The target was a DUF177 domain-containing protein from Acidobacteriota.

Target sequence: MIIELANIGPRPKAIDLIVRADDIDLDVDGTELKADVQFSGETVREDGKAHVRGTITAALTIDCTRCLEPIGESIEIAFDDIFVDPADAPSETEIAVDVEALDESIAEDGQVDLINVIREQILLALPEQRFCREDCKGLCPKCGSNRNLIDCKCEENEIDPRWAALKNFR

Starting binder sequence: SPEIQKMIKRIKDIVKERGGLLTLDQAMALLRAAQNILAMATEYDERSQAFKQIRTLQYKISKALQ

Folding the sequences together gives this model.
């Protein structure tokens, strides 16, 4: 869905969009959309600035950082971004950067690709780590078993830990 | 994070101090700094701010090299 900056006027225009999960490629290992993504928001020009704002609602699965079991996650992202089509500068030895532009989003060719904006907002909101539970035991490094579900016997044929300190005590 | 917020502000201050006119080397250095900020930031607002700085600098550098 492409929004032309030229069509954003002082009268708010409501946008209600359902983006199919197949149309958003997060490209993050261990993270998948569970359902289509909802966006509810508006475009409006305020004080000469083109705003695209609203709320993104997404349901995801994110693999537990330790045991890789999928965790259901719901995220809700509220954003209000100002979009600008930056003026082209001639190629020179200096590069012109307006300080305000550092806080604004780029609308290349006067266009906002709303589906790509939604994708970017989801990526910015993803947690760096996610655990299925606080005390997740993770995977066995030898056999790959989920230690929360299976008590594998890897390293169990070694000395009983209760006696290891006594055996080496001197 | 107060340290991340200081770095985000520092990029804006540098651009302001130079009157919005950067050499290619200066613009590239600021781009690298913004990329490092994004890599360190964990809060959505800080990540969003750093991302905007990255995209603006990338765009201006790219246009200057055309």
């Amino acid at each position: 869905m492409i929004i032309e900056l030229a069509n954003i006027g002082p009268r708010p225009k409501a946008i209600d969009l359902i983006v199919r999960a197949d149309d958003i490629d997060l490209d993050v290992d261990g993270t998948e959309l569970k359902a289509d993504v909802q966006f509810s928001g508006e475009t409006v020009r305020e004080d000469g600035k083109a705003h695209v704002r609203g709320t993104i609602t997404a349901a995801l699965t994110i693999d537990c950082t330790r045991c890789l079991e999928p965790i259901g996650e719901s995220i809700e992202i509220a954003f209000d971004d100002i979009f600008v089509d930056p003026a082209d500068a001639p190629s020179e030895t200096e590069i012109a950067v307006d300080v305000e532009a550092l806080d604004e989003s780029i609308a290349e060719d006067g266009q906002v690709d709303l589906i790509n904006v939604i994708r970017e907002q989801i990526l910015l909101a993803l947690p760096e780590q996610r655990f299925c539970r606080e005390d997740c035991k993770g995977l066995c490094p030898k056999c790959g078993s989920n230690r929360n579900l299976i008590d594998c016997k890897c390293e169990e044929n070694e000395i009983d830990p209760r006696w290891a300190a006594l055996k080496n005590f001197r | 994070s107060p340290e991340i917020q200081k770095m985000i502000k520092r990029i804006k201050d540098i651009v302001k101090e130079r009157g919005g006119l950067l050499t290619l080397d200066q613009a590239m250095a600021l781009l690298r700094a913004a990329q490092n900020i994004l890599a360190m930031a964990t809060e959505y607002d800080e990540r969003s701010q750093a991302f905007k700085q990255i995209r603006t600098l990338q765009y201006k550098i790219s246009k200057a090299l055309q």

Nothing was tested at the bench, and all structures and effects on binding described here are a model's predictions.

## Design 1: F51A

F51, in the binder's third helix, lay against E120 and L124 on a target helix. Replacing it with alanine was computed to be unfavorable, and the starting design was kept. A51 only grazed L124, and binder Y59 lost contact with target E108. A methyl group probably could not cover the surface that the aromatic ring had buried.

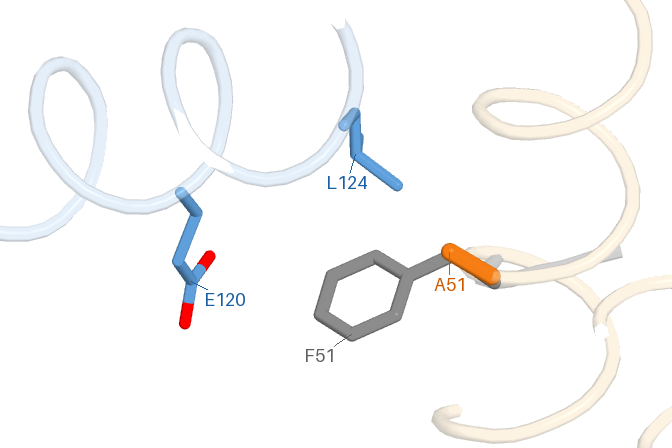
F51A beside target E120 and L124, with the old side chain in gray, the new one in orange and target residues in blue. Each close-up shows one of several predicted models, with close polar atoms joined by dashes; only those that persist from model to model count as bonds in the text.

## Design 2: R47Y

Binder R47, one turn earlier, hydrogen-bonded to the backbone of target L124. With tyrosine there, predicted affinity was far lower. The model could not place this binder reliably, so its contacts were uncertain. A rigid ring may have been unable to reproduce the reach and hydrogen bonding of arginine.

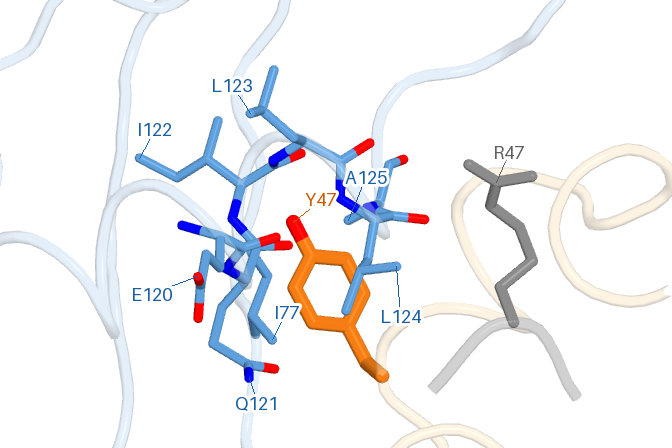
R47Y laid onto the earlier design's pose, near target I77 and E120 through A125.

## Design 3: A27V

A27, in the binder's second helix, made only glancing contact with I95 in a target loop. The valine variant scored below the starting design. V27 did rest against I95, and binder K60 gained a hydrogen bond to the backbone of target A96, so the contacts did not explain the decline. One possibility is that a β-branched residue suited the helix less well than alanine.

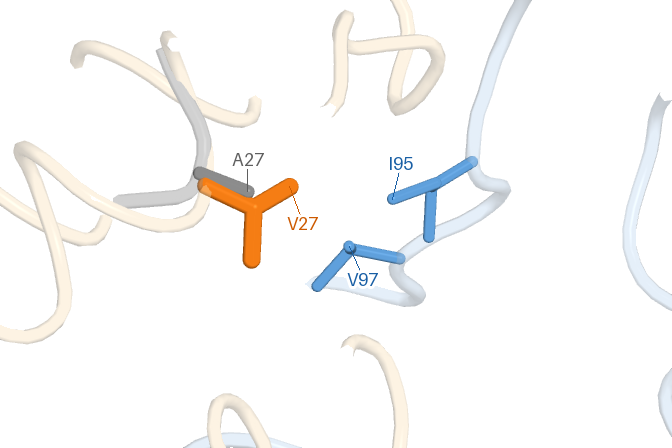
A27V with target I95 and V97.

## Design 4: R55Y

R55, in the binder's third helix, formed a salt bridge with target E120. Its mutation to tyrosine was computed to be strongly unfavorable, and no dependable binding arrangement emerged. Losing the positive charge opposite the glutamate was a likely cause.

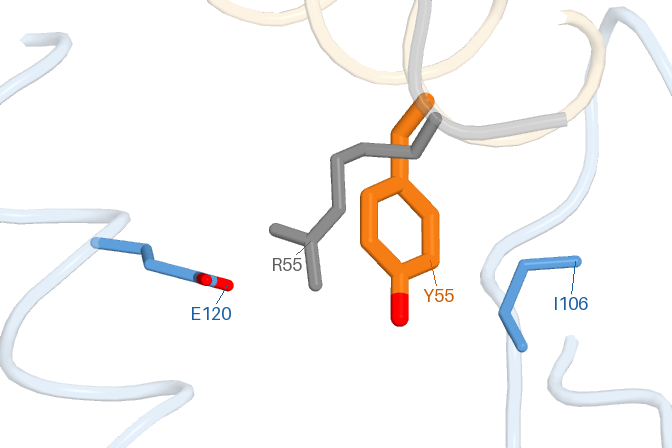
R55Y superimposed on the earlier design's pose, with target I106 and E120.

## Design 5: R18H

R18, in the binder's first helix, had no lasting contact with the target. Predicted affinity was higher with histidine, and this became the best design so far. H18 also stayed clear of the target. Elsewhere, binder K63 came to rest against target D88, while binder L22 lost contact with target V97. Any benefit was presumably indirect, and these shifts did not establish its cause.

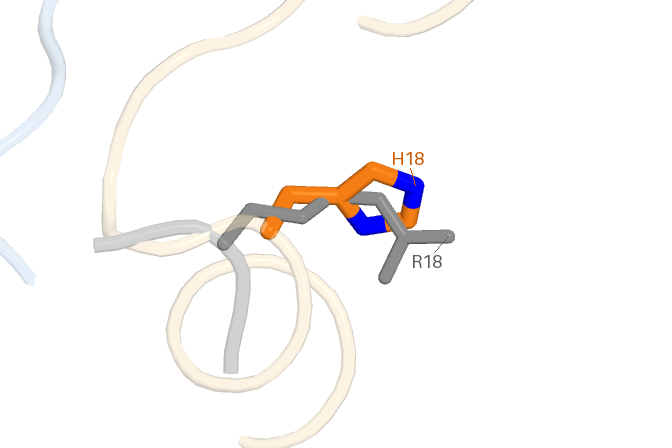
R18H, with no target residue close enough to be drawn.

## Design 6: Y59M

Y59, in the binder's third helix, touched target P86, I106 and E108 and hydrogen-bonded to D88. Methionine in its place scored below the best design so far. M59 retained only the contact with P86. Binder L22 regained target V97, but binder K12 and K63 parted from target L102 and D88, respectively. A flexible chain probably could not replace a broad ring carrying a hydroxyl group.

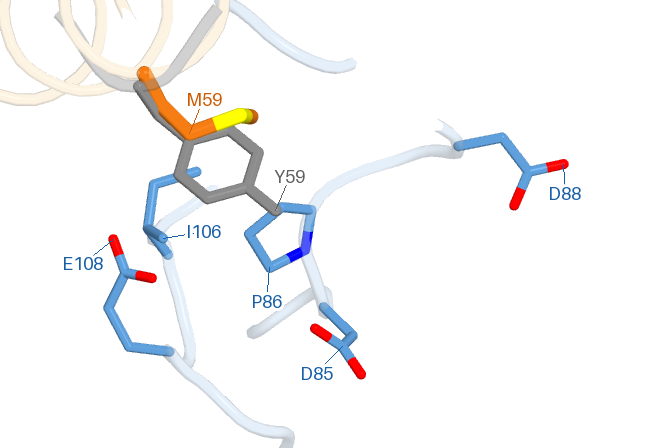
Y59M among target D85, P86, D88, I106 and E108.

## Design 7: A64V

A64, near the end of the binder's third helix, sat against target I95. Valine left predicted affinity about the same and was not adopted. V64 still met I95, while binder R47 no longer nestled against target L124 and binder K63 left target D88. The position apparently had room for a larger side chain but gained nothing from it.

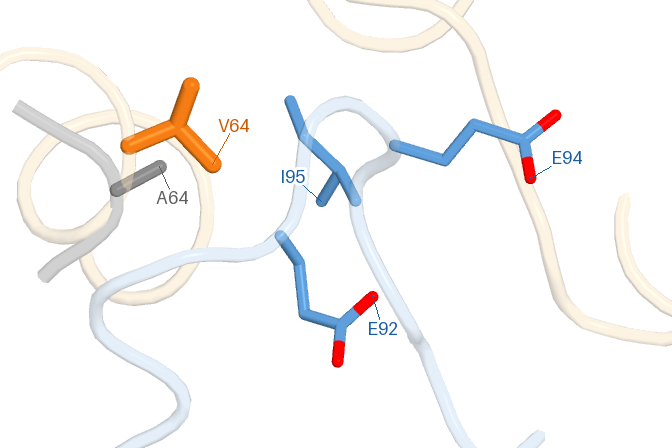
A64V with target E92, E94 and I95.

## Design 8: K60R

Binder K60, also in the third helix, lay against V97 in the target's loop. The arginine variant scored about level with the best design so far, which was retained. R60 kept that contact and hydrogen-bonded to the backbone of target A96. Losses elsewhere, including the hydrogen bond from binder Y59 to target D88, may have offset the gain. Either long, basic side chain seemed acceptable.

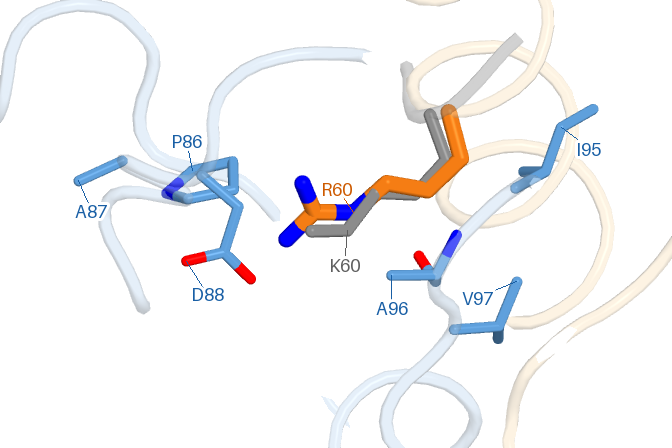
K60R amid target P86, A87, D88, I95, A96 and V97.

## Design 9: K52R

K52, in the binder's third helix, formed a salt bridge with D81 on a target strand and touched target D103 and E104. Although arginine preserved the charge, predicted affinity was much lower. R52 kept the salt bridge and the E104 contact, and hydrogen-bonded to the D103 backbone. However, binder Y59 lost its hydrogen bond to target D88, binder K63 left the same residue, and binder R47 lay less snugly against target L124. The bulkier group may have shifted the helix, though similar losses had accompanied neutral mutations and could not alone explain the drop.

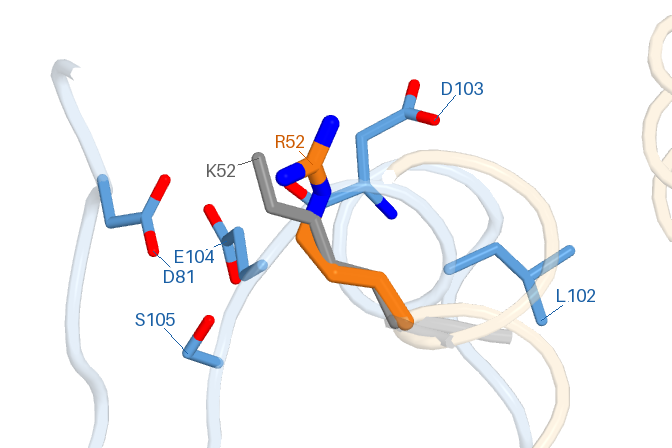
K52R with target D81 and L102 through S105.

## Design 10: Q53M

The neighboring binder residue, Q53, rested on L102 in a target helix. Methionine here was computed to be favorable, and the best design so far now carried R18H+Q53M. M53 still touched L102, and its nonpolar chain probably suited the leucine better than an amide had. Binder K60 gained a salt bridge with target D88, and binder L22 regained target V97. Some contacts were lost, including binder K12 with L102 and the hydrogen bond from binder Y59 to D88.

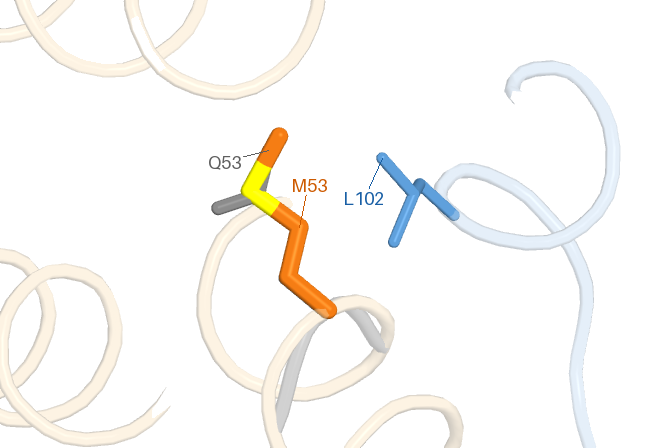
Q53M next to target L102.

## Design 11: L21I

L21, in the loop between the binder's first two helices, touched target E94 and A96. Its isomer isoleucine scored far below the best design so far. I21 touched the same residues, but binder K60 lost its close fit with target D88 and its hydrogen bond to the A96 backbone. Branching nearer the main chain may have strained this loop, where the flanking G20 and L22 formed backbone hydrogen bonds with target V97 and I95.

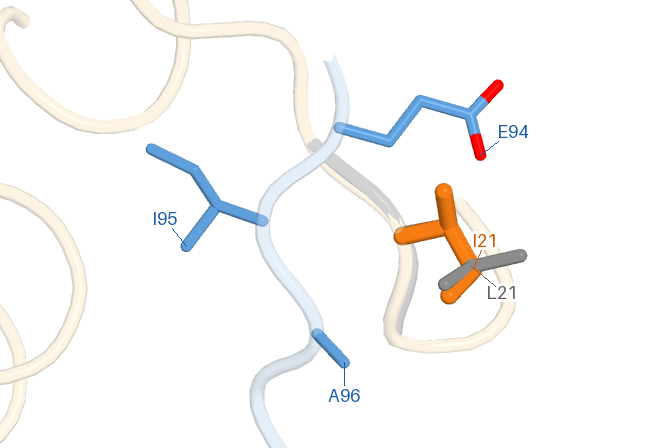
L21I alongside target E94, I95 and A96.

## Design 12: T42N

T42, in the loop before the binder's third helix, only brushed target E128. Changing it to asparagine was computed to be highly unfavorable. N42 was just as marginal a contact, while the distant binder K60 fitted less closely against target D88 and lost its hydrogen bond to target A96. The local contacts gave no explanation, although threonine might have helped shape the binder's own loop.

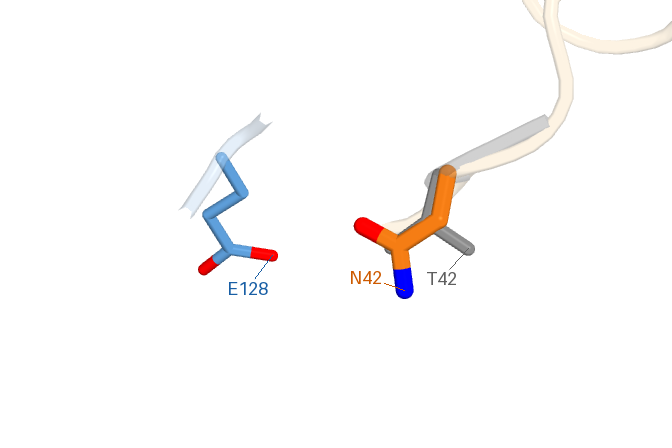
T42N near target E128.

## Design 13: R55I

Isoleucine was next placed at binder position 55, where arginine paired with target E120. Predicted affinity was far lower. I55 made no salt bridge and scarcely reached target I106, while binder T56, Y59 and K60 loosened against target L102, E108 and D88, respectively. Together with R55Y, this suggested that neither aromatic nor aliphatic bulk could stand in for the charge pair.

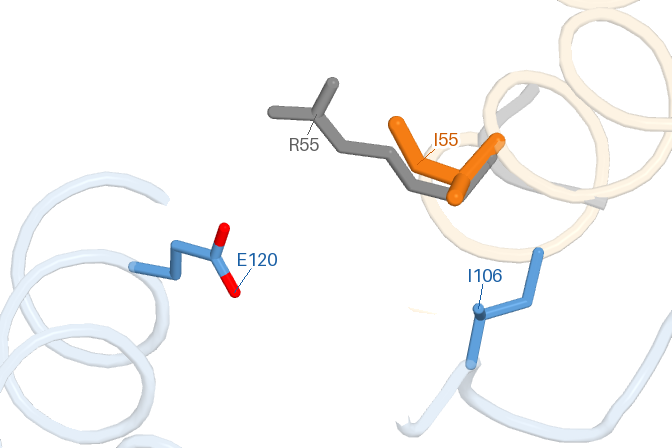
R55I with target I106 and E120.

## Design 14: Y59H

Binder Y59, which in the best design so far touched target P86, I106 and E108, was changed to histidine. The mutation was computed to be very unfavorable. Like methionine, H59 reached only P86, and binder K60 also lay less closely against target D88. Aromatic character alone was apparently insufficient, and the site seemed to need the size and shape of tyrosine.

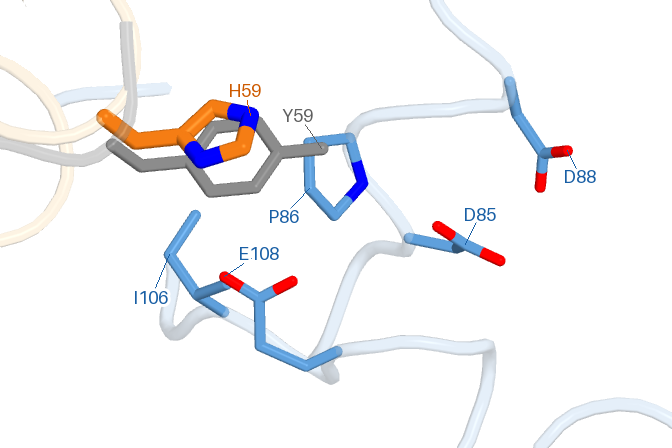
Y59H among target D85, P86, D88, I106 and E108.

## Design 15: R47S

Binder R47, the hydrogen-bond donor to the backbone of target L124, was shortened to serine. This design scored far below the best design so far. S47 hardly met L124 and made no such bond, and contacts from binder K52, Y59 and K60 also thinned. Since both a small and a large hydroxyl-bearing residue had fared poorly, the long, flexible, charged side chain probably mattered.

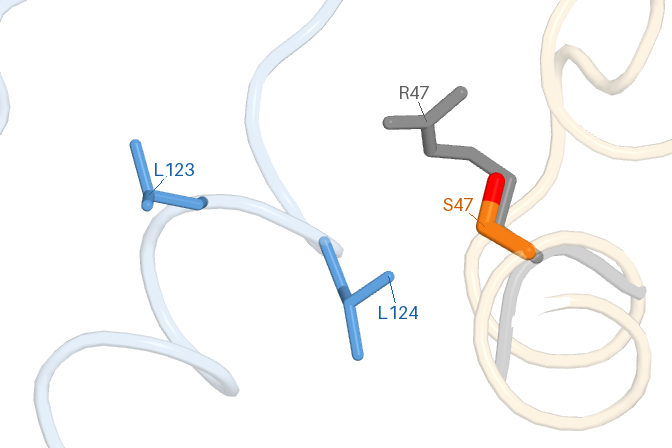
R47S beside target L123 and L124.

## Design 16: T56A

T56, midway along the binder's third helix, hydrogen-bonded to the backbone of target A101 and fitted against A101 and L102. With alanine, predicted affinity was sharply lower. A56 only skimmed these residues and target I106. Binder K60 also lost its salt bridge with target D88, and binder Y59 left target E108. Threonine likely supplied both a hydroxyl for the backbone and enough bulk to fill the space.

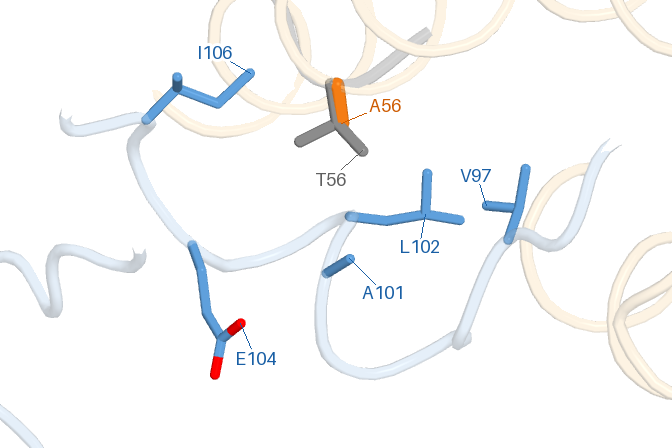
T56A surrounded by target V97, A101, L102, E104 and I106.

## Design 17: S62D

S62, late in the binder's third helix, made no persistent contact with the target. The aspartate variant scored above the best design so far and replaced it. D62 did not engage the target either, and binder Y59 lost its contact with target E108. The contacts did not account for the gain, which might have come from charge interactions within the binder's lysine-rich helix.

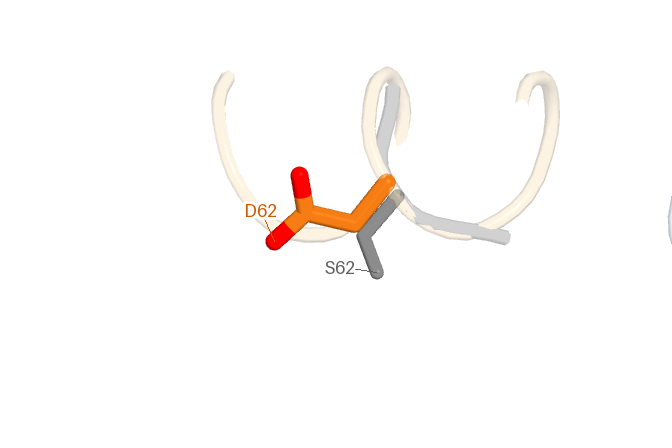
S62D, with no target residue near enough to be shown.

## The resulting binder

The best design overall carried R18H+Q53M+S62D. It scored far above the starting design, and its interface was modeled with confidence.

Final binder sequence: SPEIQKMIKRIKDIVKEHGGLLTLDQAMALLRAAQNILAMATEYDERSQAFKMIRTLQYKIDKALQ

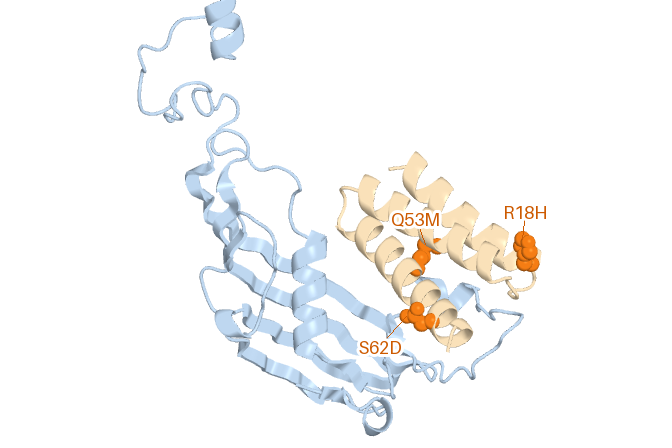
The whole final complex, with the target in pale blue, the binder in pale orange and side chains that differed from the start as orange spheres.

The predictions favored a binder whose third helix carried most of the interface. They favored R47 reaching the backbone of target L124, a large hydrophobic F51 covering that leucine, and basic residues opposite target acids: R55 at E120, lysine specifically at position 52 for D81, and K60 at D88, where arginine was also tolerated. Binder T56 supplied a compact hydrogen-bond donor for target A101, M53 a nonpolar partner for target L102, and Y59 a broad ring spanning target P86 and I106. Outside this helix, the binder's loop paired with the backbone of target I95 and V97, with leucine preferred between the pairing residues, at position 21.

The predictions disfavored shrinking binder residues 47, 51, 56 or 59, removing the charge at 47 or 55, and adding bulk near target I95 at position 27, while extra bulk at 64 brought no benefit. Even the conservative mutations K52R, L21I and T42N were computed to be costly. The modeled gains came from leaving the main anchors in place, making the contact with target L102 more hydrophobic, and placing histidine at binder position 18 and aspartate at 62, both away from the target and favored for reasons that remained unclear.